# Shaping an antibody against a DUF2383 domain-containing protein

The starting design is an antibody Fv, a pair of heavy-chain (HC) and light-chain (LC) variable domains, resting against a helical surface of a DUF2383 domain-containing protein from Bacillota. The target sequence may cover just one domain of that protein. Every structure and outcome here is a prediction, with no measurement behind it.

Target sequence: MNKTNTDCSVEMLNEIYQAASMGVDGSELLINKTEDCDFSDILHEYWNRYNDIKKEAASLLSQKGEVPKGARSGEKAGLWMGVQMNTLKDKTSSHMAEMLIQGCTMGIIKSEKHKKAYQHADQACYRLEDKFLALQKQQIEDMKKFLS

Starting design: VH: QVQLVQSGAEVKKPGSSVKVSCKASGGNINTLLISWVRQAPGQGLEWMGWIAPVAGTTNYAQKFQGRVIITADESSNTAYMELNSLKSEDTAVYYCAKFDMEDVRTPSGDDYDELDIWGQGTMVTVSS VL: DIVLTQTPLSLPVSLGDQASISCRSSQSLLDSDGDTDLHWYLQKPGQSPKLLIYKVSNRASGVPDRFSGSGSGTDFTLKISRVEAEDLGVYFCSQSDGRMIPTFGAGTKLELK

The predicted pose of the binder on its target:
Amino acid sequence: MNKTNTDCSVEMLNEIYQAASMGVDGSELLINKTEDCDFSDILHEYWNRYNDIKKEAASLLSQKGEVPKGARSGEKAGLWMGVQMNTLKDKTSSHMAEMLIQGCTMGIIKSEKHKKAYQHADQACYRLEDKFLALQKQQIEDMKKFLS
Amino acid sequence: QVQLVQSGAEVKKPGSSVKVSCKASGGNINTLLISWVRQAPGQGLEWMGWIAPVAGTTNYAQKFQGRVIITADESSNTAYMELNSLKSEDTAVYYCAKFDMEDVRTPSGDDYDELDIWGQGTMVTVSS
Amino acid sequence: DIVLTQTPLSLPVSLGDQASISCRSSQSLLDSDGDTDLHWYLQKPGQSPKLLIYKVSNRASGVPDRFSGSGSGTDFTLKISRVEAEDLGVYFCSQSDGRMIPTFGAGTKLELK
């Protein structure tokens, strides 16, 4: 079945929305766990930036007469990250940063695969995906500063 | 389907370095997660590290931290593993392998961690 | 660290035999999603390892249905219903801890009597 630009755009925007939701809930979970004020400050920055991407994805979906699917995806990401935190022996900023680097790494790989899978989506969708990709890459660099 | 082709066998002296290449075809190395695993003669498999080229990130086994450098070059579609300060116990076949990273649209269902495609292996012999 | 213990380390067989290989984990491999990331690889003589079974029981592409995997928690089994000459080699179980760091069992050599 050939997908139209609208079908690919809606699927792509829902996946961006879900990925940004994971970023929001993951940031929120770690904000509540950390005692390092500098680490907390940068997590709040990323919480805000992921929320902005979420809002833009929802706005683009609304323009197509859609509502975001998988609003509960961020909830599952928070639960998964909480399980990972409970298995760590050392809950320092360094170990939280390592976990975020790995999460961002997986997100970047998925973002690049999405761009290949959705070849006929609207240009605004690719611009938003690129914005998300850039955010993930920047977060990796910022988290490296907290590695011991 | 992705294929991984490695560089040829090497004989090295203790204290030297080796750099093994792993060229991908049928896919872009930038979107792969490439692992390096070695096998000493008659021994099992030992993970050394991985690289995610698109993200610019690596992860090294503690045993090799400080001696291993894993890199990738998108223009040649090739990953590299460099092992420094070689010792006789580093004599092994070195494999690159890729993780199976299926495109999964749920946040909890995308952790495929099996190594589904392996290179042919590169024998590195460290002897005086 | 999770330790995978394989038994037997050597399994002599005749062609046509049923074979059974065990992998025991030092801790449960059941993750929070109900998934179990226990995999099996076959390394034929002179070759690199090849993925045989992933996530306990799923056959990789091109793997014949005479291979089956089962188990849960800490105890896992690979079975071959009728051993063929092409099945000879070393079988490894493997797991990952979610950071994409695989660990391997010591291997089971399937060889002719």
């Amino acid at each position: 079945m050939n997908k139209t630009n609208t079908d690919c755009s809606v699927e792509m925007l829902n996946e961006i929305y879900q990925a940004a939701s994971m970023g929001v809930d993951g940031s929120e979970l770690l904000i509540n766990k950390t005692e390092d004020c500098d680490f907390s400050d940068i997590l709040h920055e990323y919480w805000n930036r992921y929320n902005d991407i979420k809002k833009e994805a929802a706005s683009l979906l609304s323009q197509k007469g859609e509502v975001p699917k998988g609003a509960r995806s961020g909830e599952k990401a928070g639960l998964w990250m909480g399980v990972q935190m409970n298995t760590l022996k050392d809950k320092t900023s360094s170990h939280m940063a390592e976990m975020l680097i790995q999460g961002c790494t997986m997100g970047i790989i998925k973002s690049e695969k999405h761009k290949k899978a959705y070849q006929h989506a609207d240009q605004a969708c690719y611009r938003l995906e690129d914005k998300f990709l850039a955010l993930q890459k920047q977060q990796i660099e910022d988290m490296k500063k907290f590695l011991s | 389907q992705v294929q991984l082709v490695q560089s040829g066998a090497e004989v090295k002296k203790p204290g030297s370095s080796v750099k093994v290449s792993c060229k991908a075809s049928g896919g872009n190395i930038n979107t792969l997660l490439i692992s390096w695993v070695r096998q000493a003669p008659g021994q099992g498999l030992e993970w050394m590290g991985w690289i995610a080229p698109v993200a610019g990130t690596t992860n090294y086994a503690q045993k090799f931290q400080g001696r291993v450098i894993i890199t990738a070059d998108e223009s040649s579609n090739t990953a590299y593993m460099e092992l420094n300060s070689l010792k006789s116990e580093d004599t092994a076949v070195y494999y690159c392998a890729k993780f199976d990273m299926e495109d999964v649209r749920t946040p909890s269902g995308d952790d495929y961690d099996e190594l589904d495609i392996w290179g042919q292996g590169t024998m590195v012999t460290v002897s005086s | 660290d999770i330790v995978l213990t394989q038994t037997p380390l050597s399994l002599p067989v005749s062609l046509g035999d049923q074979a059974s290989i065990s992998c025991r984990s030092s801790q449960s491999l059941l993750d929070s999603d109900g998934d179990t990331d226990l995999h099996w690889y076959l390394q034929k003589p002179g070759q690199s390892p090849k993925l045989l079974i992933y996530k306990v029981s799923n056959r990789a592409s091109g793997v014949p249905d005479r291979f089956s995997g089962s188990g849960s928690g800490t105890d896992f089994t690979l079975k071959i219903s009728r051993v063929e000459a092409e099945d000879l080699g070393v079988y490894f179980c493997s797991q990952s801890d979610g950071r994409m760091i695989p660990t391997f069992g010591a291997g089971t050599k399937l060889e002719l009597k």

Residues are numbered sequentially along each chain, not by an antibody numbering scheme.

The heavy chain makes most of the initial contact. In CDR-H2, HC V54 lies against target I108, I109 and E112, HC A55 meets target T105 and I108, and HC T57 hydrogen-bonds to target T105. HC L33 and HC M101 both rest on target M106, while HC R105 reaches target E15 and Y118. From CDR-L3, LC R99 leans on target Q102.

Each trial mutates the working design, meaning the best one so far, and is compared with it.

## CDR-H2 and the target helix beneath it

Trial 1. What does HC T57L do at a position where threonine hydrogen-bonds to target T105 and touches target I140?

Result: The variant scores far below the working design and is dropped. It has no reliable predicted pose, so its contacts are unknown. Leucine is larger and has no hydroxyl, which suggests a lost hydrogen bond, crowding, or both.

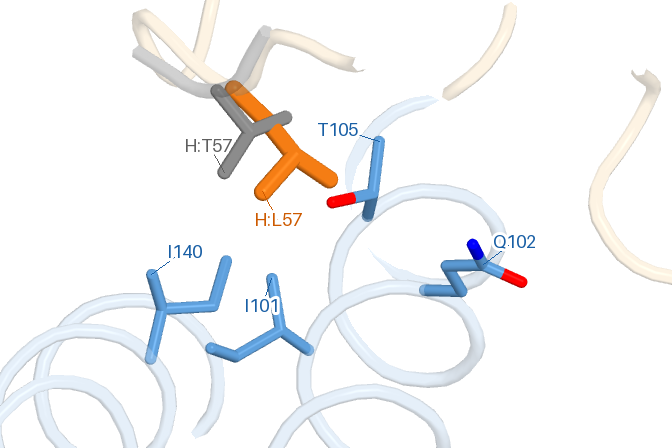
HC T57L overlaid on the earlier pose, with the old side chain in gray, the new one in orange, and target I101, Q102, T105 and I140 in blue. Dashes in these pictures mark polar contacts in a single prediction; only those that persist from model to model count as bonds in the text.

Trial 2. The methyl group of HC A55 sits against target T105 and I108. How does the longer side chain of HC A55L fare?

Result: It is predicted to weaken binding greatly, and alanine stays. The antibody can no longer be placed with confidence. Leucine is a reasonable chemical partner for isoleucine, so the likelier problem is a lack of room between loop and helix.

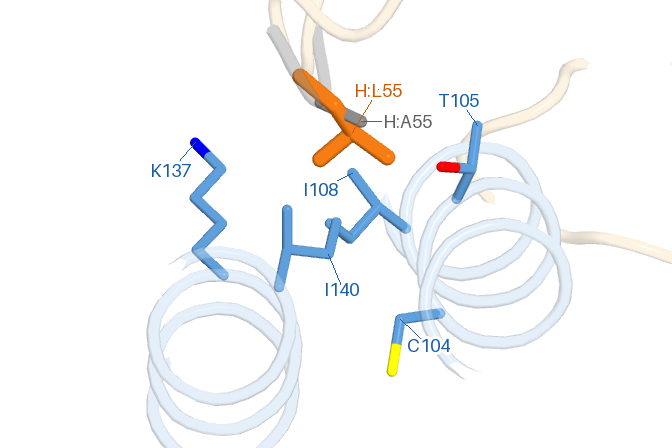
HC A55L overlaid on the earlier pose, near target T105, I108, K137 and I140.

Trial 3. HC V54 contacts target I108, I109 and E112, while LC S32, in CDR-L1, grazes target W80 and V83. What comes of HC V54R/LC S32L?

Result: The pair ranks far lower, yields no trustworthy pose and is discarded. Arginine could in principle pair with target E112, but it also brings a long, charged side chain to two isoleucines. That mismatch may be the cause, although the light-chain mutation could also be responsible.

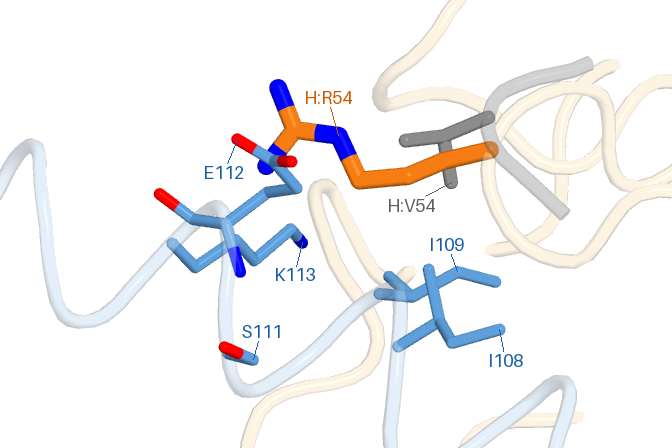
HC V54R overlaid on the earlier pose, with target I108, I109, E112 and K113.

## CDR-H3 and CDR-L3

Trial 4. In CDR-H3, HC R105 rests on target E15 and Y118, close to the like charge of target K3. In CDR-L3, LC G98 only brushes target Q102. What is the effect of HC R105K/LC G98F?

Result: The variant comes out ahead in the prediction, and both mutations enter the working design. LC F98 now lies against target W80 and M99, good partners for an aromatic ring. HC K105 keeps only a faint touch on target E15, and the close approach to target K3 is gone. New hydrophobic contact and reduced repulsion may both help, but this trial cannot separate them.

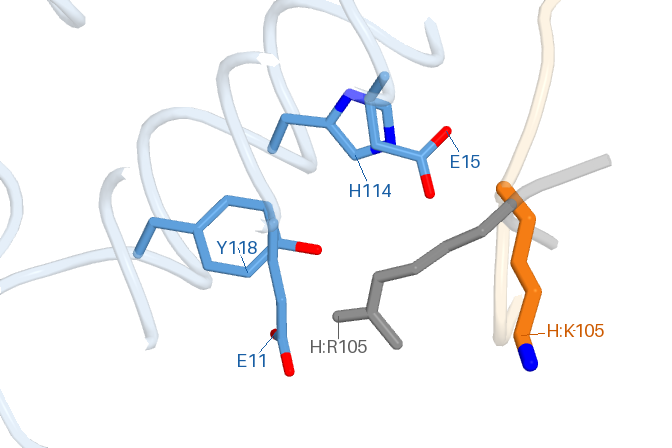
HC R105K with target E11, E15, H114 and Y118.

Trial 5. HC S108, also in CDR-H3, has no lasting contact with the target. What changes with HC S108Q?

Result: The two designs rank about level, so serine remains. Glutamine is longer but finds no consistent partner either, which probably explains the tie.

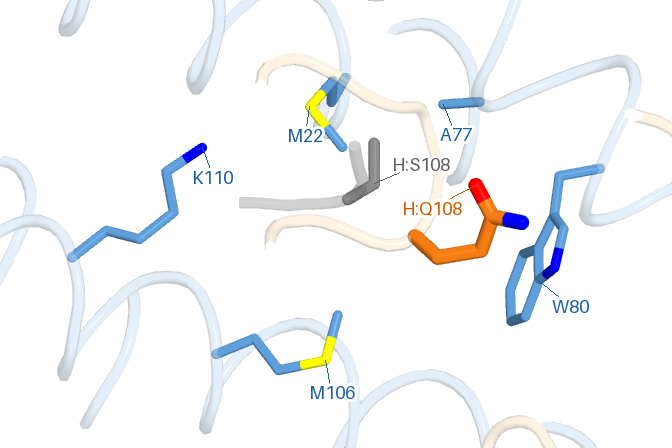
HC S108Q with target M22, A77, W80, M106 and K110.

## In and around CDR-H2

Trial 6. HC W50, at the base of CDR-H2, makes light contact with target Q102. How does the smaller ring of HC W50H compare?

Result: It scores below the working design, which keeps tryptophan. Histidine makes no stable target contact, and over in CDR-H3, HC V104 loses its contact with target K113. The large tryptophan ring may help position neighboring loops, a role its own target contact would not reveal.

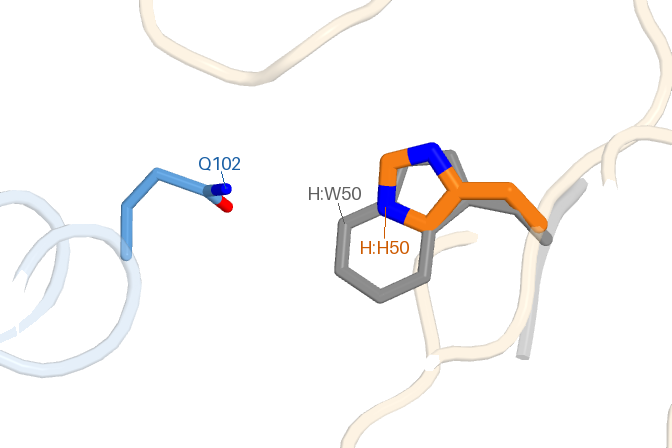
HC W50H with target Q102.

Trial 7. What happens when HC A55I puts a beta-branched side chain where alanine meets target T105 and I108?

Result: The variant falls far behind in the prediction, with no dependable pose, and is set aside. Isoleucine branches closer to the backbone than leucine does, yet the outcome is similar, pointing to size as the shared difficulty.

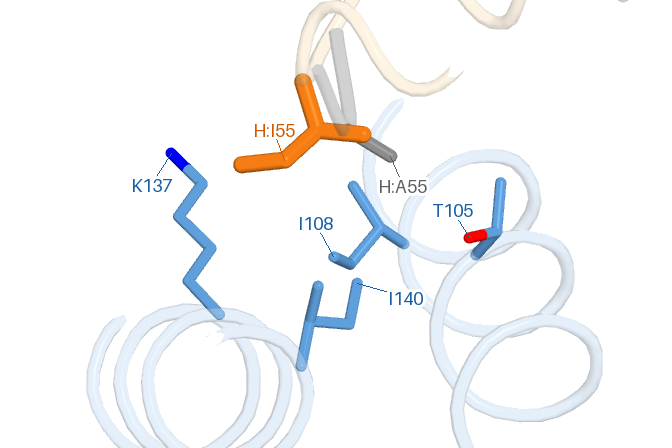
HC A55I with target T105, I108, K137 and I140.

Trial 8. In the same loop, HC A52 just reaches target T105 and I109. Where does HC A52I rank?

Result: Far lower, so this alanine stays too. The prediction does not settle on a convincing complex. A light contact need not mean spare room, and isoleucine may crowd the target helix or distort its own loop.

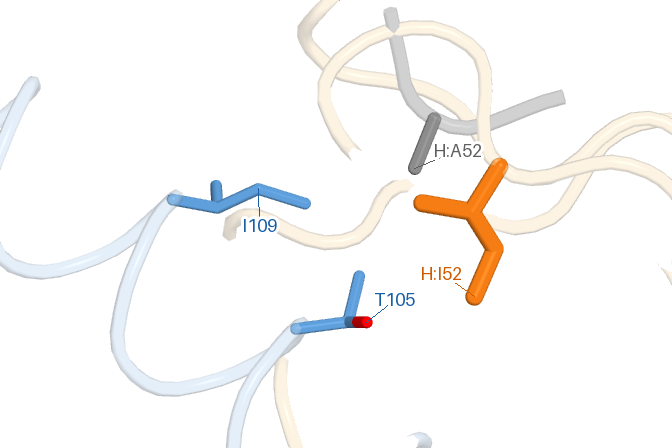
HC A52I with target T105 and I109.

Trial 9. HC W50 skims target Q102, and HC G109, in CDR-H3, has no regular target partner. What follows from HC W50N/G109Y?

Result: Together they are predicted to weaken binding sharply, and neither is kept. The pose is too uncertain to read. Losing tryptophan is a plausible cause given trial 6, but replacing a flexible glycine with bulky tyrosine could also disturb CDR-H3.

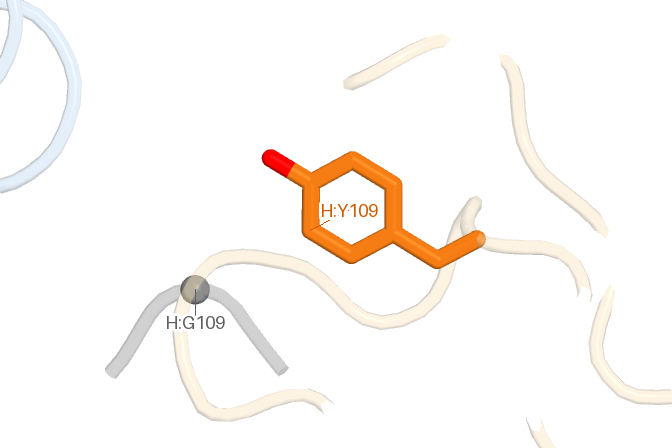
HC G109Y overlaid on the earlier pose, with no target residue close enough to draw.

## CDR-H1 and the CDR3 loops

Trial 10. HC L32 sits in CDR-H1 without consistently touching the target. What does HC L32F do there?

Result: It ranks higher and joins the working design. Phenylalanine itself only grazes target I109, but HC N28 now meets target K116 and HC T31 meets target E112. The benefit seems indirect, with the ring perhaps seating the loop so that its neighbors reach the helix.

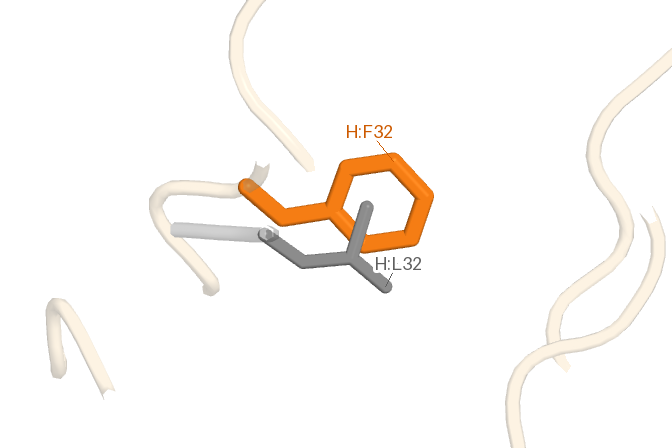
HC L32F, with no target residue near enough to be shown.

Trial 11. In the working design, HC M101 of CDR-H3 lies across target M106, I109 and K113, and its backbone hydrogen-bonds to that lysine. LC R99 now forms a salt bridge with target E98. How does HC M101E/LC R99N perform?

Result: The pair comes out behind in the prediction and is dropped. HC E101 touches only target K113, without the hydrogen bond, and LC N99 trades the salt bridge for a slight touch on target Q102. HC N28 and T31 also lose their contacts with target K116, E112 and K113. Glutamate is probably a poor substitute on methionine's hydrophobic patch, even with a lysine nearby, though either mutation could account for the decline.

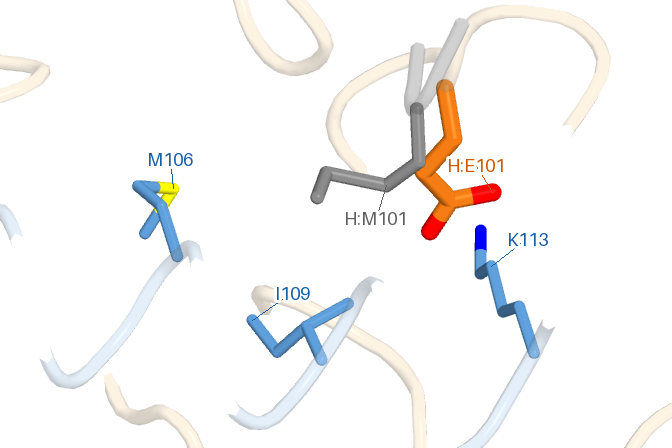
HC M101E with target M106, I109 and K113.

Trial 12. HC F32 brushes target I109, while HC D103, in CDR-H3, holds no persistent target contact. What is the outcome of HC F32Y/D103E?

Result: The variant scores below the working design and is not adopted. HC E103 just reaches target K113, HC Y32 has no stable target contact, and the pose shifts. HC W50 gains target M106, but HC N28, T31 and V54 part from target K116, K113 and I109, respectively. Those losses may outweigh the gains, though this trial alone cannot assign them to one mutation.

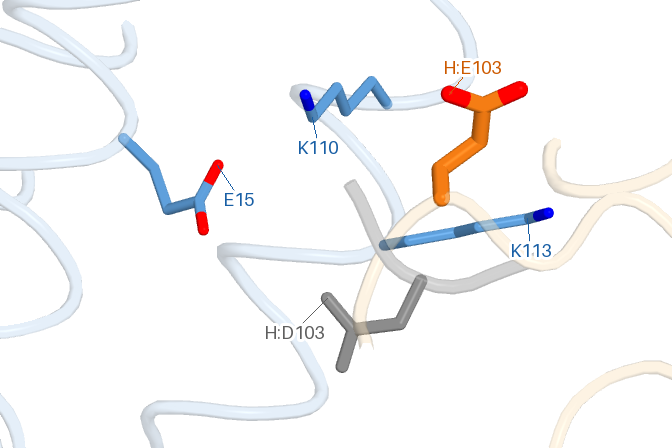
HC D103E with target E15, K110 and K113.

Trial 13. What does HC F32Y do alone, adding only a hydroxyl to the ring that brushes target I109?

Result: It also ranks lower, and phenylalanine stays. Again tyrosine has no steady target partner and the antibody moves. HC W50 and T57 gain packing against target M106 and T105, respectively, but HC N28 and T31 lose their contacts, and LC D33 approaches the like charge of target E75. Tyrosine is thus enough to cause a decline, perhaps because its hydroxyl does not fit where the ring supports CDR-H1.

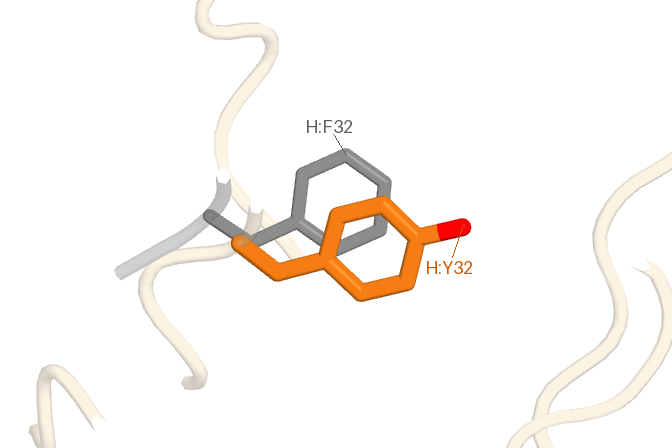
HC F32Y, with no target residue within drawing distance.

## CDR-H2 and CDR-L3

Trial 14. How does HC A55W fare, with a broad aromatic ring replacing the methyl against target T105 and I108?

Result: It scores far below the working design and is discarded, with no credible pose to inspect. Leucine, isoleucine and tryptophan differ in shape but share this outcome, as expected if the space fits only a small residue.

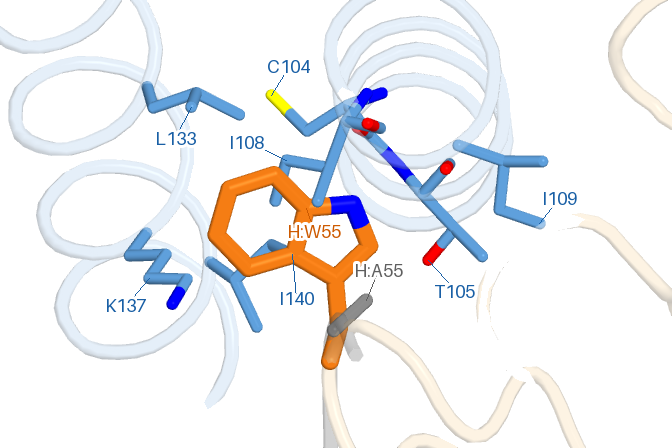
HC A55W among target T105, I108, I109, L133, K137 and I140.

Trial 15. LC R99 pairs with the opposite charge of target E98. What happens with the uncharged ring of LC R99F?

Result: The mutation is predicted to strengthen binding and is carried forward. The salt bridge is gone, but LC F99 nestles against target H95, E98, M99 and Q102. Exposed salt bridges compete with water and often contribute little, so the broader packing beside LC F98 is plausibly worth more.

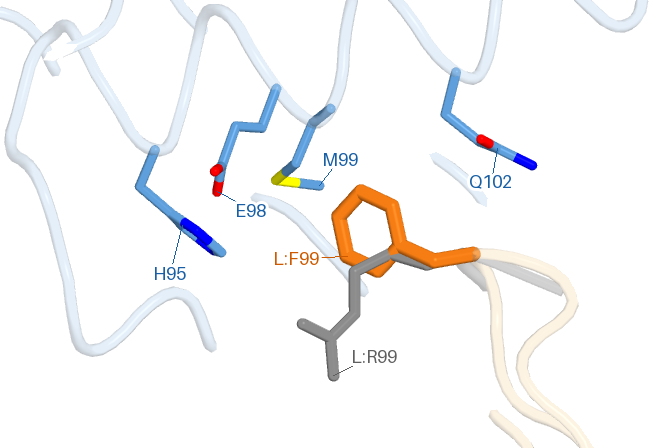
LC R99F with target H95, E98, M99 and Q102.

## The whole interface

The best design overall combines HC L32F/R105K with LC G98F/R99F. It ranks far higher than the starting design, and its interface is predicted with confidence.

Final design: VH: QVQLVQSGAEVKKPGSSVKVSCKASGGNINTFLISWVRQAPGQGLEWMGWIAPVAGTTNYAQKFQGRVIITADESSNTAYMELNSLKSEDTAVYYCAKFDMEDVKTPSGDDYDELDIWGQGTMVTVSS VL: DIVLTQTPLSLPVSLGDQASISCRSSQSLLDSDGDTDLHWYLQKPGQSPKLLIYKVSNRASGVPDRFSGSGSGTDFTLKISRVEAEDLGVYFCSQSDFFMIPTFGAGTKLELK

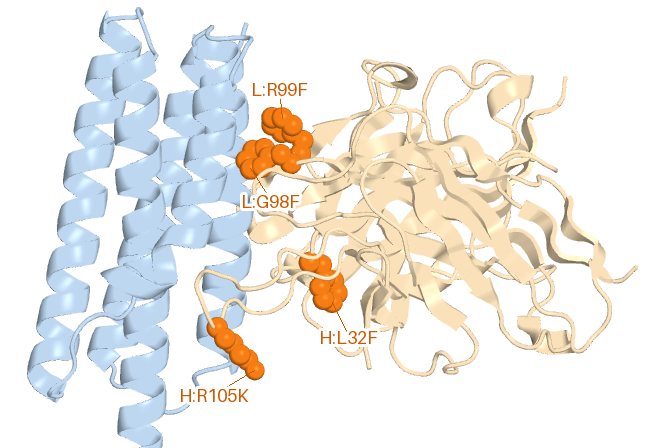
The whole final complex, with the target in pale blue, the binder in pale orange and the side chains that differ from the start as orange spheres.

## What this target wants from a binder

Along target T105, I108 and I109, the predictions favor compact side chains in CDR-H2: alanine at HC 52 and 55, valine at HC 54, and a threonine at HC 57 that hydrogen-bonds to target T105. At the base of that loop they favor the large HC W50, which ends up against target Q102 and T105.

The hydrophobic patch at target M106 and I109 is covered by nonpolar residues, HC L33, HC M101 and LC M100. Phenylalanine is preferred over leucine or tyrosine at HC 32, apparently because it helps HC N28 and T31 reach target E112, K113 and K116.

Around target W80, M99 and Q102, the predictions favor aromatic rings in CDR-L3. The case is direct for LC F99, whereas LC F98 shares its evidence with HC K105. Nearby, LC S32 adds a hydrogen bond to target Q84.

The predictions argue against bulk at HC 52 or 55, leucine in place of HC T57, a smaller residue at HC 50 and a hydroxyl on HC F32. Charge at HC 54 or 101 also looks unfavorable, though each is tested only alongside another mutation.